User: The target is a glutathione peroxidase from Agaricomycetes, possibly just one domain: MQSSSASSSYTTHYQLRLMAVKDLAESTINDNTIAFFSKSWCPYCKAAKALFKEKYPDTQIKIVELDETEGGDDLQSYLADKTGQRSVPNVFINKKHVGGNDKIQALQKQGELIKLINPKA

The starting binder is a nanobody, numbered sequentially along its chain: QVQLQESGGGLVQAGGSLRLSCAASGITSDKYVSAWYRQTPGKQRERIAIIFPDGSTKYVDSVKGRFTISRDDAKNTMYLQMNSLIPEDTAVYYCNLNEHTGGGVDDFWGRGTQVTVSS

Here is the predicted structure of the unmutated complex.
């Protein structure tokens, strides 16, 4: 049973947290060549990270581990609303939403991933 | 679609115990990761316990030794045994399940169950 006073306080803090997670998501996406939203235990995340480390070791990447980040579940919901994808890994390259591990692996095999990373090359 | 329902919450005196249950339906994979989170008013949700498909577990320090996560795969039910409860354990407890997809993992949440520990 919710009390009206507790609900009001919770709502205000919730709005502040939503602003903070939006700011973290957008700065991660806008300030880094690769924005990589992840869960630390996820084997698909580990596979995509390994690809970037092996093939693009000098490319700037920011990894946010949603399972280890305060507000990570709200951040994940924000990304789902933004992109239509809730699943991890959830990858952005040069501010554009790319997708998960299957998309990243396919783009690399097709020779298209480098073009997303270095569009002026 | 996976649906999760928590139960077993309630009011308990400090030093007491509760066992939370999370019944899952709609699971399509035998490989999933389950976790318990909790949230107090004004704070973000905190993952306090996680169990992996191989049965290995991890806990945050504040509950280690007092709480035990387990699962019953035959019933698609996850549990949190909470012993030696203290007032600081008062929170809404959420069940979380991560299920493998073709290119990643999707997660699902229950609606939560209130645990209140009185002094």
């Amino acid at each position: 049973m919710q009390s009206s006073s507790a609900s009001s306080s919770y709502t205000t803090h919730y709005q502040l947290r939503l602003m903070a997670v939006k700011d973290l998501a957008e700065s991660t996406i806008n300030d880094n060549t690769i924005a990589f939203f992840s869960k630390s235990w996820c084997p698909y995340c580990k596979a995509a990270k390994a690809l970037f480390k092996e093939k693009y070791p000098d490319t700037q990447i920011k990894i946010v581990e949603l399972d280890e980040t305060e507000g990570g579940d709200d951040l994940q919901s924000y990304l789902a609303d933004k992109t239509g994808q809730r699943s991890v890994p959830n990858v952005f390259i040069n501010k554009k939403h790319v997708g998960g591990n299957d998309k990243i692996q396919a783009l690399q095999k097709q020779g298209e991933l480098i073009k997303l990373i270095n569009p002026k090359a | 679609q996976v649906q999760l329902q928590e139960s077993g919450g309630g009011l308990v005196q400090a030093g007491g115990s509760l066992r939370l249950s999370c019944a899952a339906s709609g699971i399509t994979s035998d490989k999933y990761v389950s976790a318990w989170y909790r949230q107090t008013p004004g704070k973000q949700r905190e993952r306090i316990a996680i169990i992996f498909p191989d049965g290995s577990t991890k806990y945050v320090d504040s509950v280690k030794g007092r709480f035990t996560i387990s699962r019953d795969d035959a019933k698609n039910t996850m549990y949190l045994q909470m012993n030696s409860l203290i007032p600081e354990d008062t929170a809404v407890y959420y069940c979380n399940l991560n299920e493998h997809t073709g290119g990643g993992v999707d997660d699902f949440w229950g609606r939560g169950t209130q645990v209140t520990v009185s002094s």

Where does it sit?

Reply: Binder V33, F52 and the CDR3 loop gather around target W41. CDR3 also reaches target K39, Y44, R86, V88 and N101, while framework R45 and R47 form salt bridges with target D73 and D67. All structures and binding effects here come from computation rather than measurement.

User: What does the binder mutation I50N, in CDR2, do?

Reply: It is predicted to destabilize the complex. I50 only grazes target W41, and the variant cannot be placed reliably, so the cause is unclear.

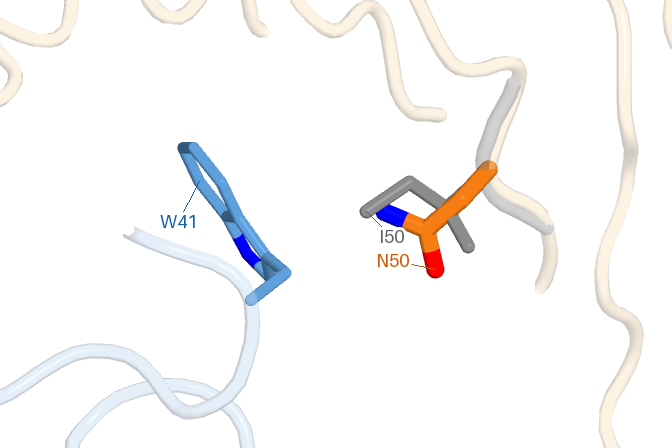
I50N laid onto the earlier design's pose near target W41, with the old side chain gray, the new one orange and target residues blue. Dashes in these pictures mark polar contacts in a single prediction; the text follows the consensus of the predictions, so the two can differ.

User: How about V33L/I50T/G102P/G103D?

Reply: This variant comes out far behind in the prediction, with an uncertain pose. Originally, V33 rests against target W41 and the G103 backbone hydrogen-bonds to target N101. Replacing both glycines could restrict the loop, but no mutation can be singled out.

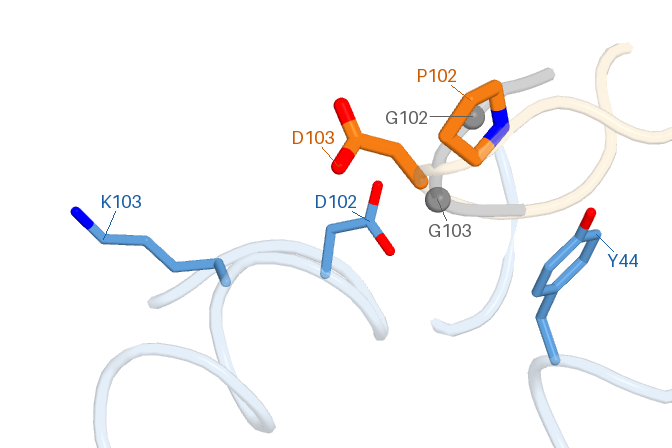
G103D and G102P with target Y44, D102 and K103.

User: And F52L/D107W?

Reply: Predicted affinity decreases sharply, and no dependable pose emerges. The variant gives up the F52 ring against target W41, plus the D107 carboxylate that pairs with target K39 and R86 and hydrogen-bonds to Q76. Either loss could matter.

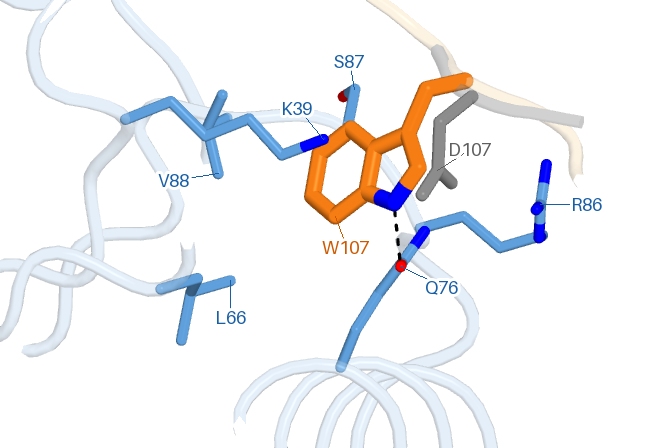
D107W with target K39, L66, Q76, R86, S87 and V88.

User: What about G102K/D107H?

Reply: It is expected to hurt badly, and its placement is doubtful. G102 has little contact to lose, whereas histidine cannot supply D107's negative charge. That suggests an explanation, though the lysine may contribute.

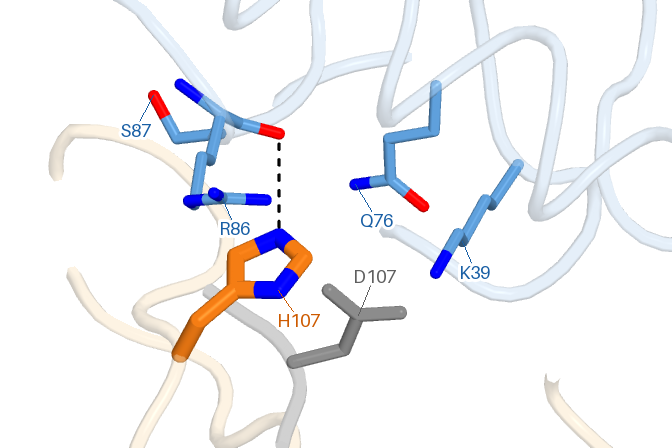
D107H with target K39, Q76, R86 and S87.

User: What happens with H100M, in CDR3?

Reply: It is predicted to stabilize the complex and becomes the running best. Histidine lies against target Y44, while methionine reaches W41 and P43 too. Wider nonpolar contact seems to outweigh the backbone hydrogen bonds lost at binder T101 and G103. The binder G42 backbone also gains a hydrogen bond to target R17.

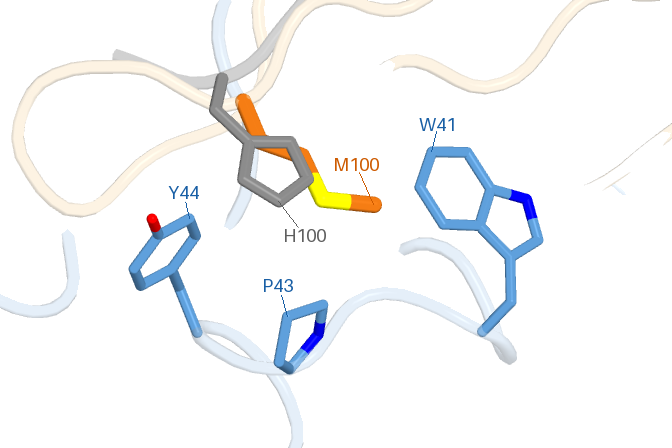
H100M with target W41, P43 and Y44.

User: And M100L/G104N on top of that?

Reply: Predicted affinity increases, so both carry forward. Leucine keeps target P43 and Y44 but leaves W41. N104 brushes target Y44 and V88, as glycine does, and extends lightly to target S87, G100, N101 and D102. Neither mutation can be credited alone.

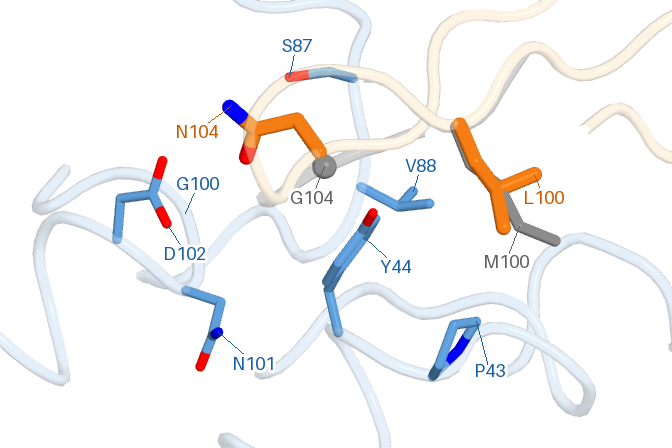
M100L and G104N with target P43, Y44, S87, V88, G100, N101 and D102.

User: How does F52Q/V105N fare?

Reply: It falls far behind the running best in the prediction, without a trustworthy pose. F52 covers target W41, and V105 nestles among target W41, C42, Y44 and V88. Polar amides probably suit this greasy surface poorly.

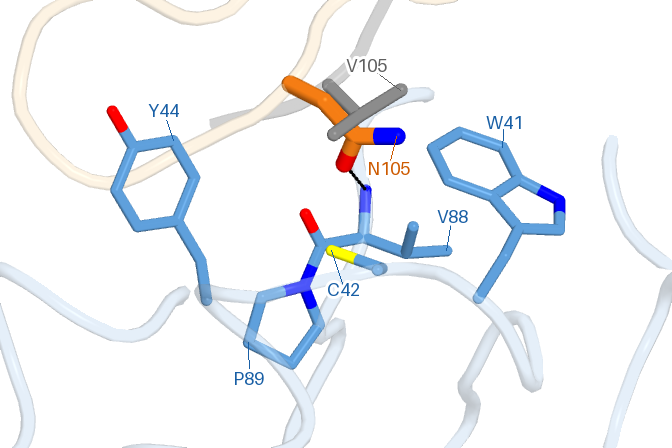
V105N with target W41, C42, Y44, V88 and P89.

User: What does N98E do?

Reply: It is predicted to destabilize the complex strongly. N98 hydrogen-bonds to target K39 and leans on W41. Glutamate keeps both partners and forms a salt bridge with K39, so the contacts don't explain the loss. Perhaps stripping water from the charge costs more than the pairing repays.

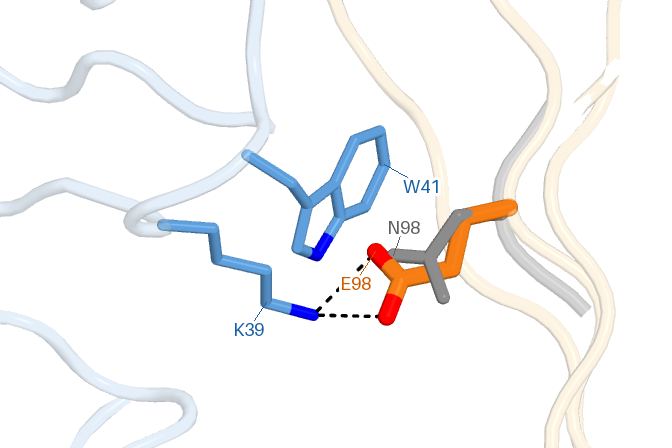
N98E with target K39 and W41.

User: And V105S?

Reply: Predicted affinity decreases. Serine preserves the backbone hydrogen bond to target V88 but loses valine's side-chain contact with W41, C42, Y44 and V88. New hydrogen bonds from binder N104 to target N101 and D102 apparently cannot compensate.

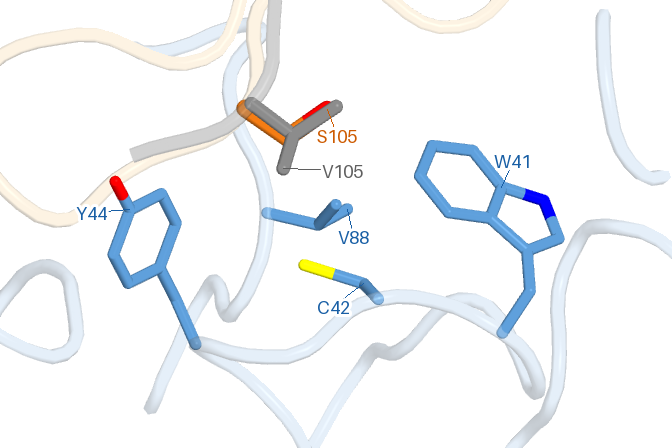
V105S with target W41, C42, Y44 and V88.

User: What about N104D/D107S?

Reply: The pair is expected to hurt a great deal, and the pose is unresolved. It removes the charge facing target K39 and R86 and introduces one near acidic target D102. Both changes are plausibly unfavorable.

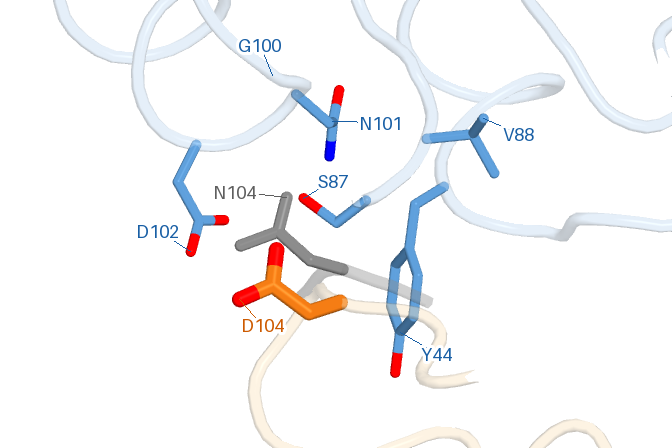
N104D with target Y44, S87, V88, G100, N101 and D102.

User: How about G103Q?

Reply: It comes out ahead in the prediction and is the new running best. Glycine only skims the target here, whereas glutamine hydrogen-bonds to target N101 and lies against target D102. Binder N104 gains hydrogen bonds to the same pair, so neutral amides appear to suit this polar patch.

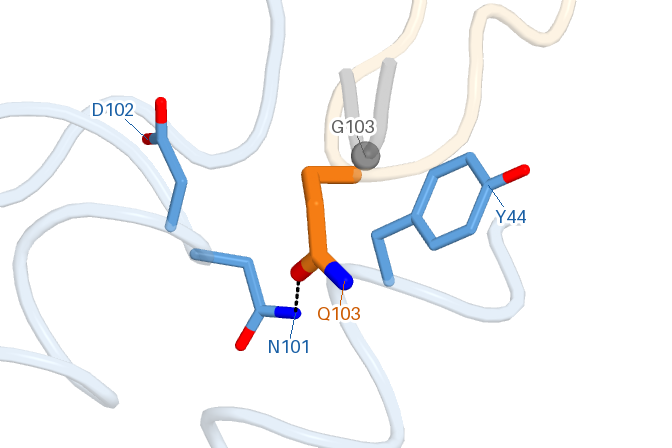
G103Q with target Y44, N101 and D102.

User: And D106Y?

Reply: Predicted affinity is essentially unchanged, so it is not kept. Tyrosine settles against target S87, which aspartate scarcely reaches, and binder V105 gains contact with target V88, without evident benefit.

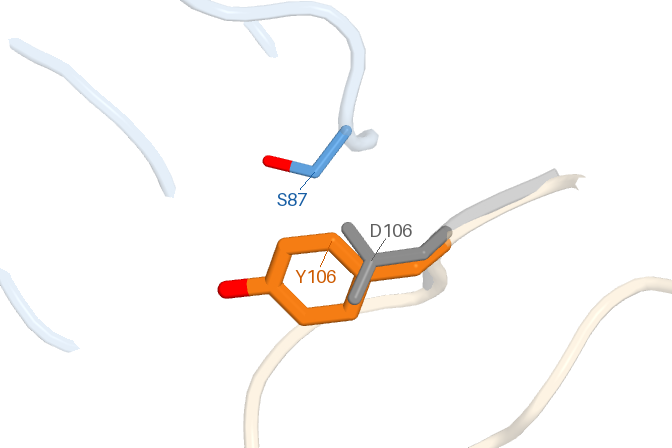
D106Y with target S87.

User: What does V105T do?

Reply: It is expected to hurt. Threonine retains valine's contacts with target W41, C42 and Y44 and the backbone bond to V88, though binder L100 loses target P43. Since the shapes are similar, the likely cost is a hydroxyl in nonpolar surroundings.

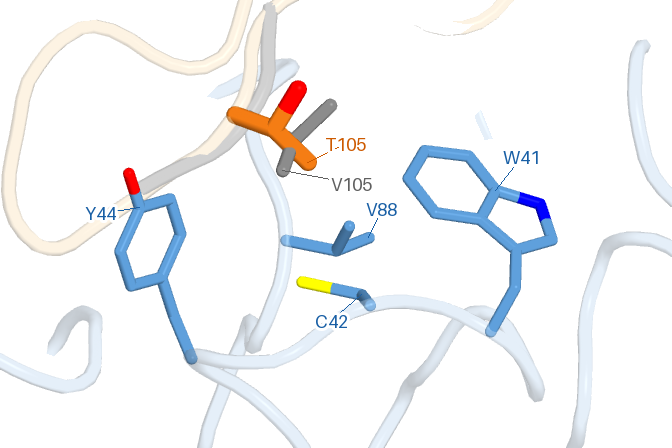
V105T with target W41, C42, Y44 and V88.

User: How does I50F compare?

Reply: It lands far behind in the prediction. Phenylalanine presses against target W41, which isoleucine hardly meets, so the contacts offer no explanation. With asparagine also unfavorable, isoleucine's shape may support neighboring binder residues.

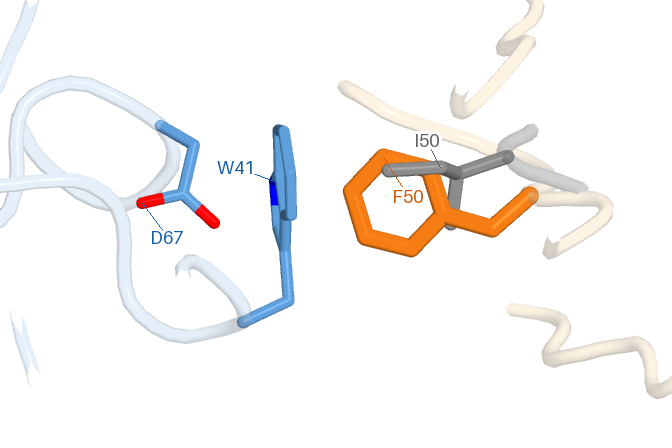
I50F with target W41 and D67.

User: What about S34L/T101L/G102Q/D106Y?

Reply: Together they are predicted to stabilize the complex, and all join the running best. Position 34 has no lasting target contact before or after, and L101, like threonine, only grazes target Y44. Q102 trades glycine's backbone bond to target Y44 for a light touch on target D102, and Y106 rests on target S87.

Nearby, binder L100 gains target W41 and binder Q103 lies against target Y44 and N101, while binder D107 loses its salt bridge to target K39. The loop may be seated better. D106Y alone is neutral, so the gain probably needs at least one of the others.

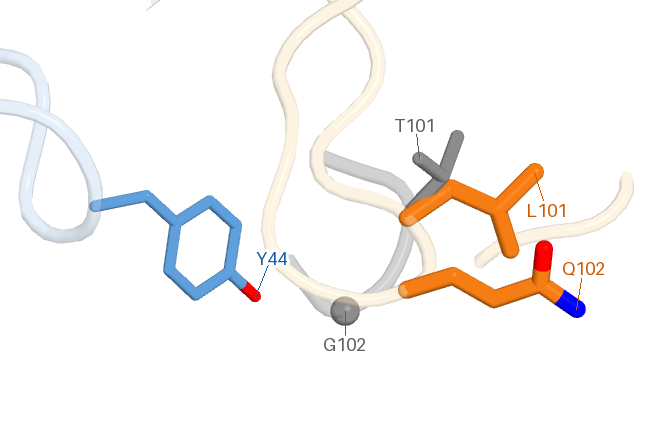
G102Q and T101L with target Y44.

User: And D107E?

Reply: Predicted affinity drops steeply. Aspartate pairs with target R86 and hydrogen-bonds to Q76, while the longer glutamate gives up both for a salt bridge with K39. Binder G42 also loses its bond to target R17. Reach seems to matter as well as charge.

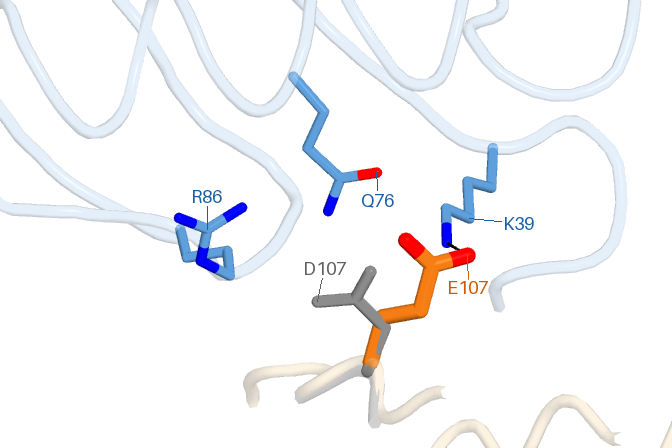
D107E with target K39, Q76 and R86.

User: What happens with F52E/N98D/L101M/V105N?

Reply: This variant is predicted to destabilize the complex severely. E52 keeps little of phenylalanine's contact with target W41, and N105 loses target Y44 and the backbone bond to V88. D98 turns the hydrogen bond with target K39 into a salt bridge, and M101 still only brushes target Y44. Added polarity around W41 is a plausible cause, though the effects cannot be separated.

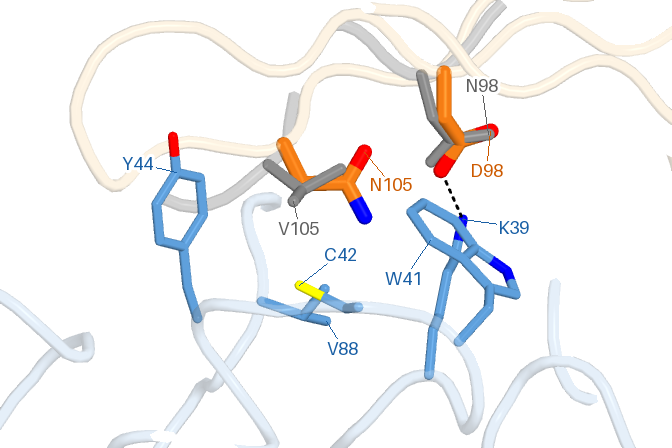
V105N and N98D with target K39, W41, C42, Y44 and V88.

User: Which design is best overall?

Reply: The one carrying S34L/H100L/T101L/G102Q/G103Q/G104N/D106Y. It comes out far ahead of the start in the prediction, with a confidently modelled interface: QVQLQESGGGLVQAGGSLRLSCAASGITSDKYVLAWYRQTPGKQRERIAIIFPDGSTKYVDSVKGRFTISRDDAKNTMYLQMNSLIPEDTAVYYCNLNELLQQNVYDFWGRGTQVTVSS

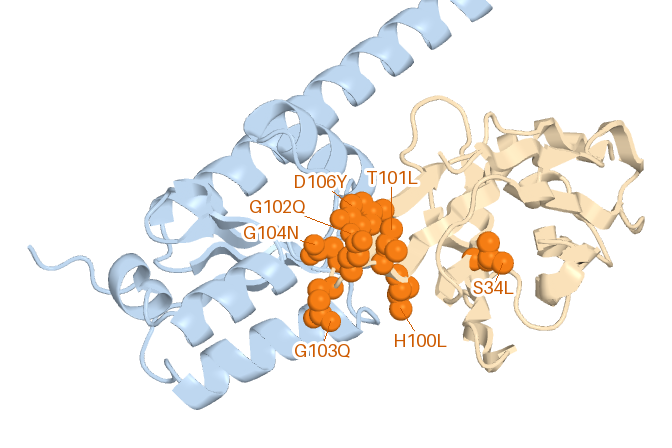
The whole final complex, with the target pale blue, the binder pale orange and side chains that differ from the start as orange spheres.

User: So what does this target want from a binder?

Reply: The predictions favor nonpolar cover for target W41, P43 and Y44, supplied by binder V33, F52, L100 and V105. Beside target N101 and D102 they favor neutral amides, with better evidence for binder Q103 than N104. Binder 107 is best as aspartate, reaching target R86 and Q76, and binder 98 as asparagine, facing target K39. The framework salt bridges from binder R45 and R47 to target D73 and D67 persist, though no variant tests them.

The predictions argue against polar side chains at binder 105, an acid at 98, a longer or uncharged residue at 107, and either asparagine or phenylalanine in place of I50. An extra contact or salt bridge is not enough on its own to raise predicted affinity.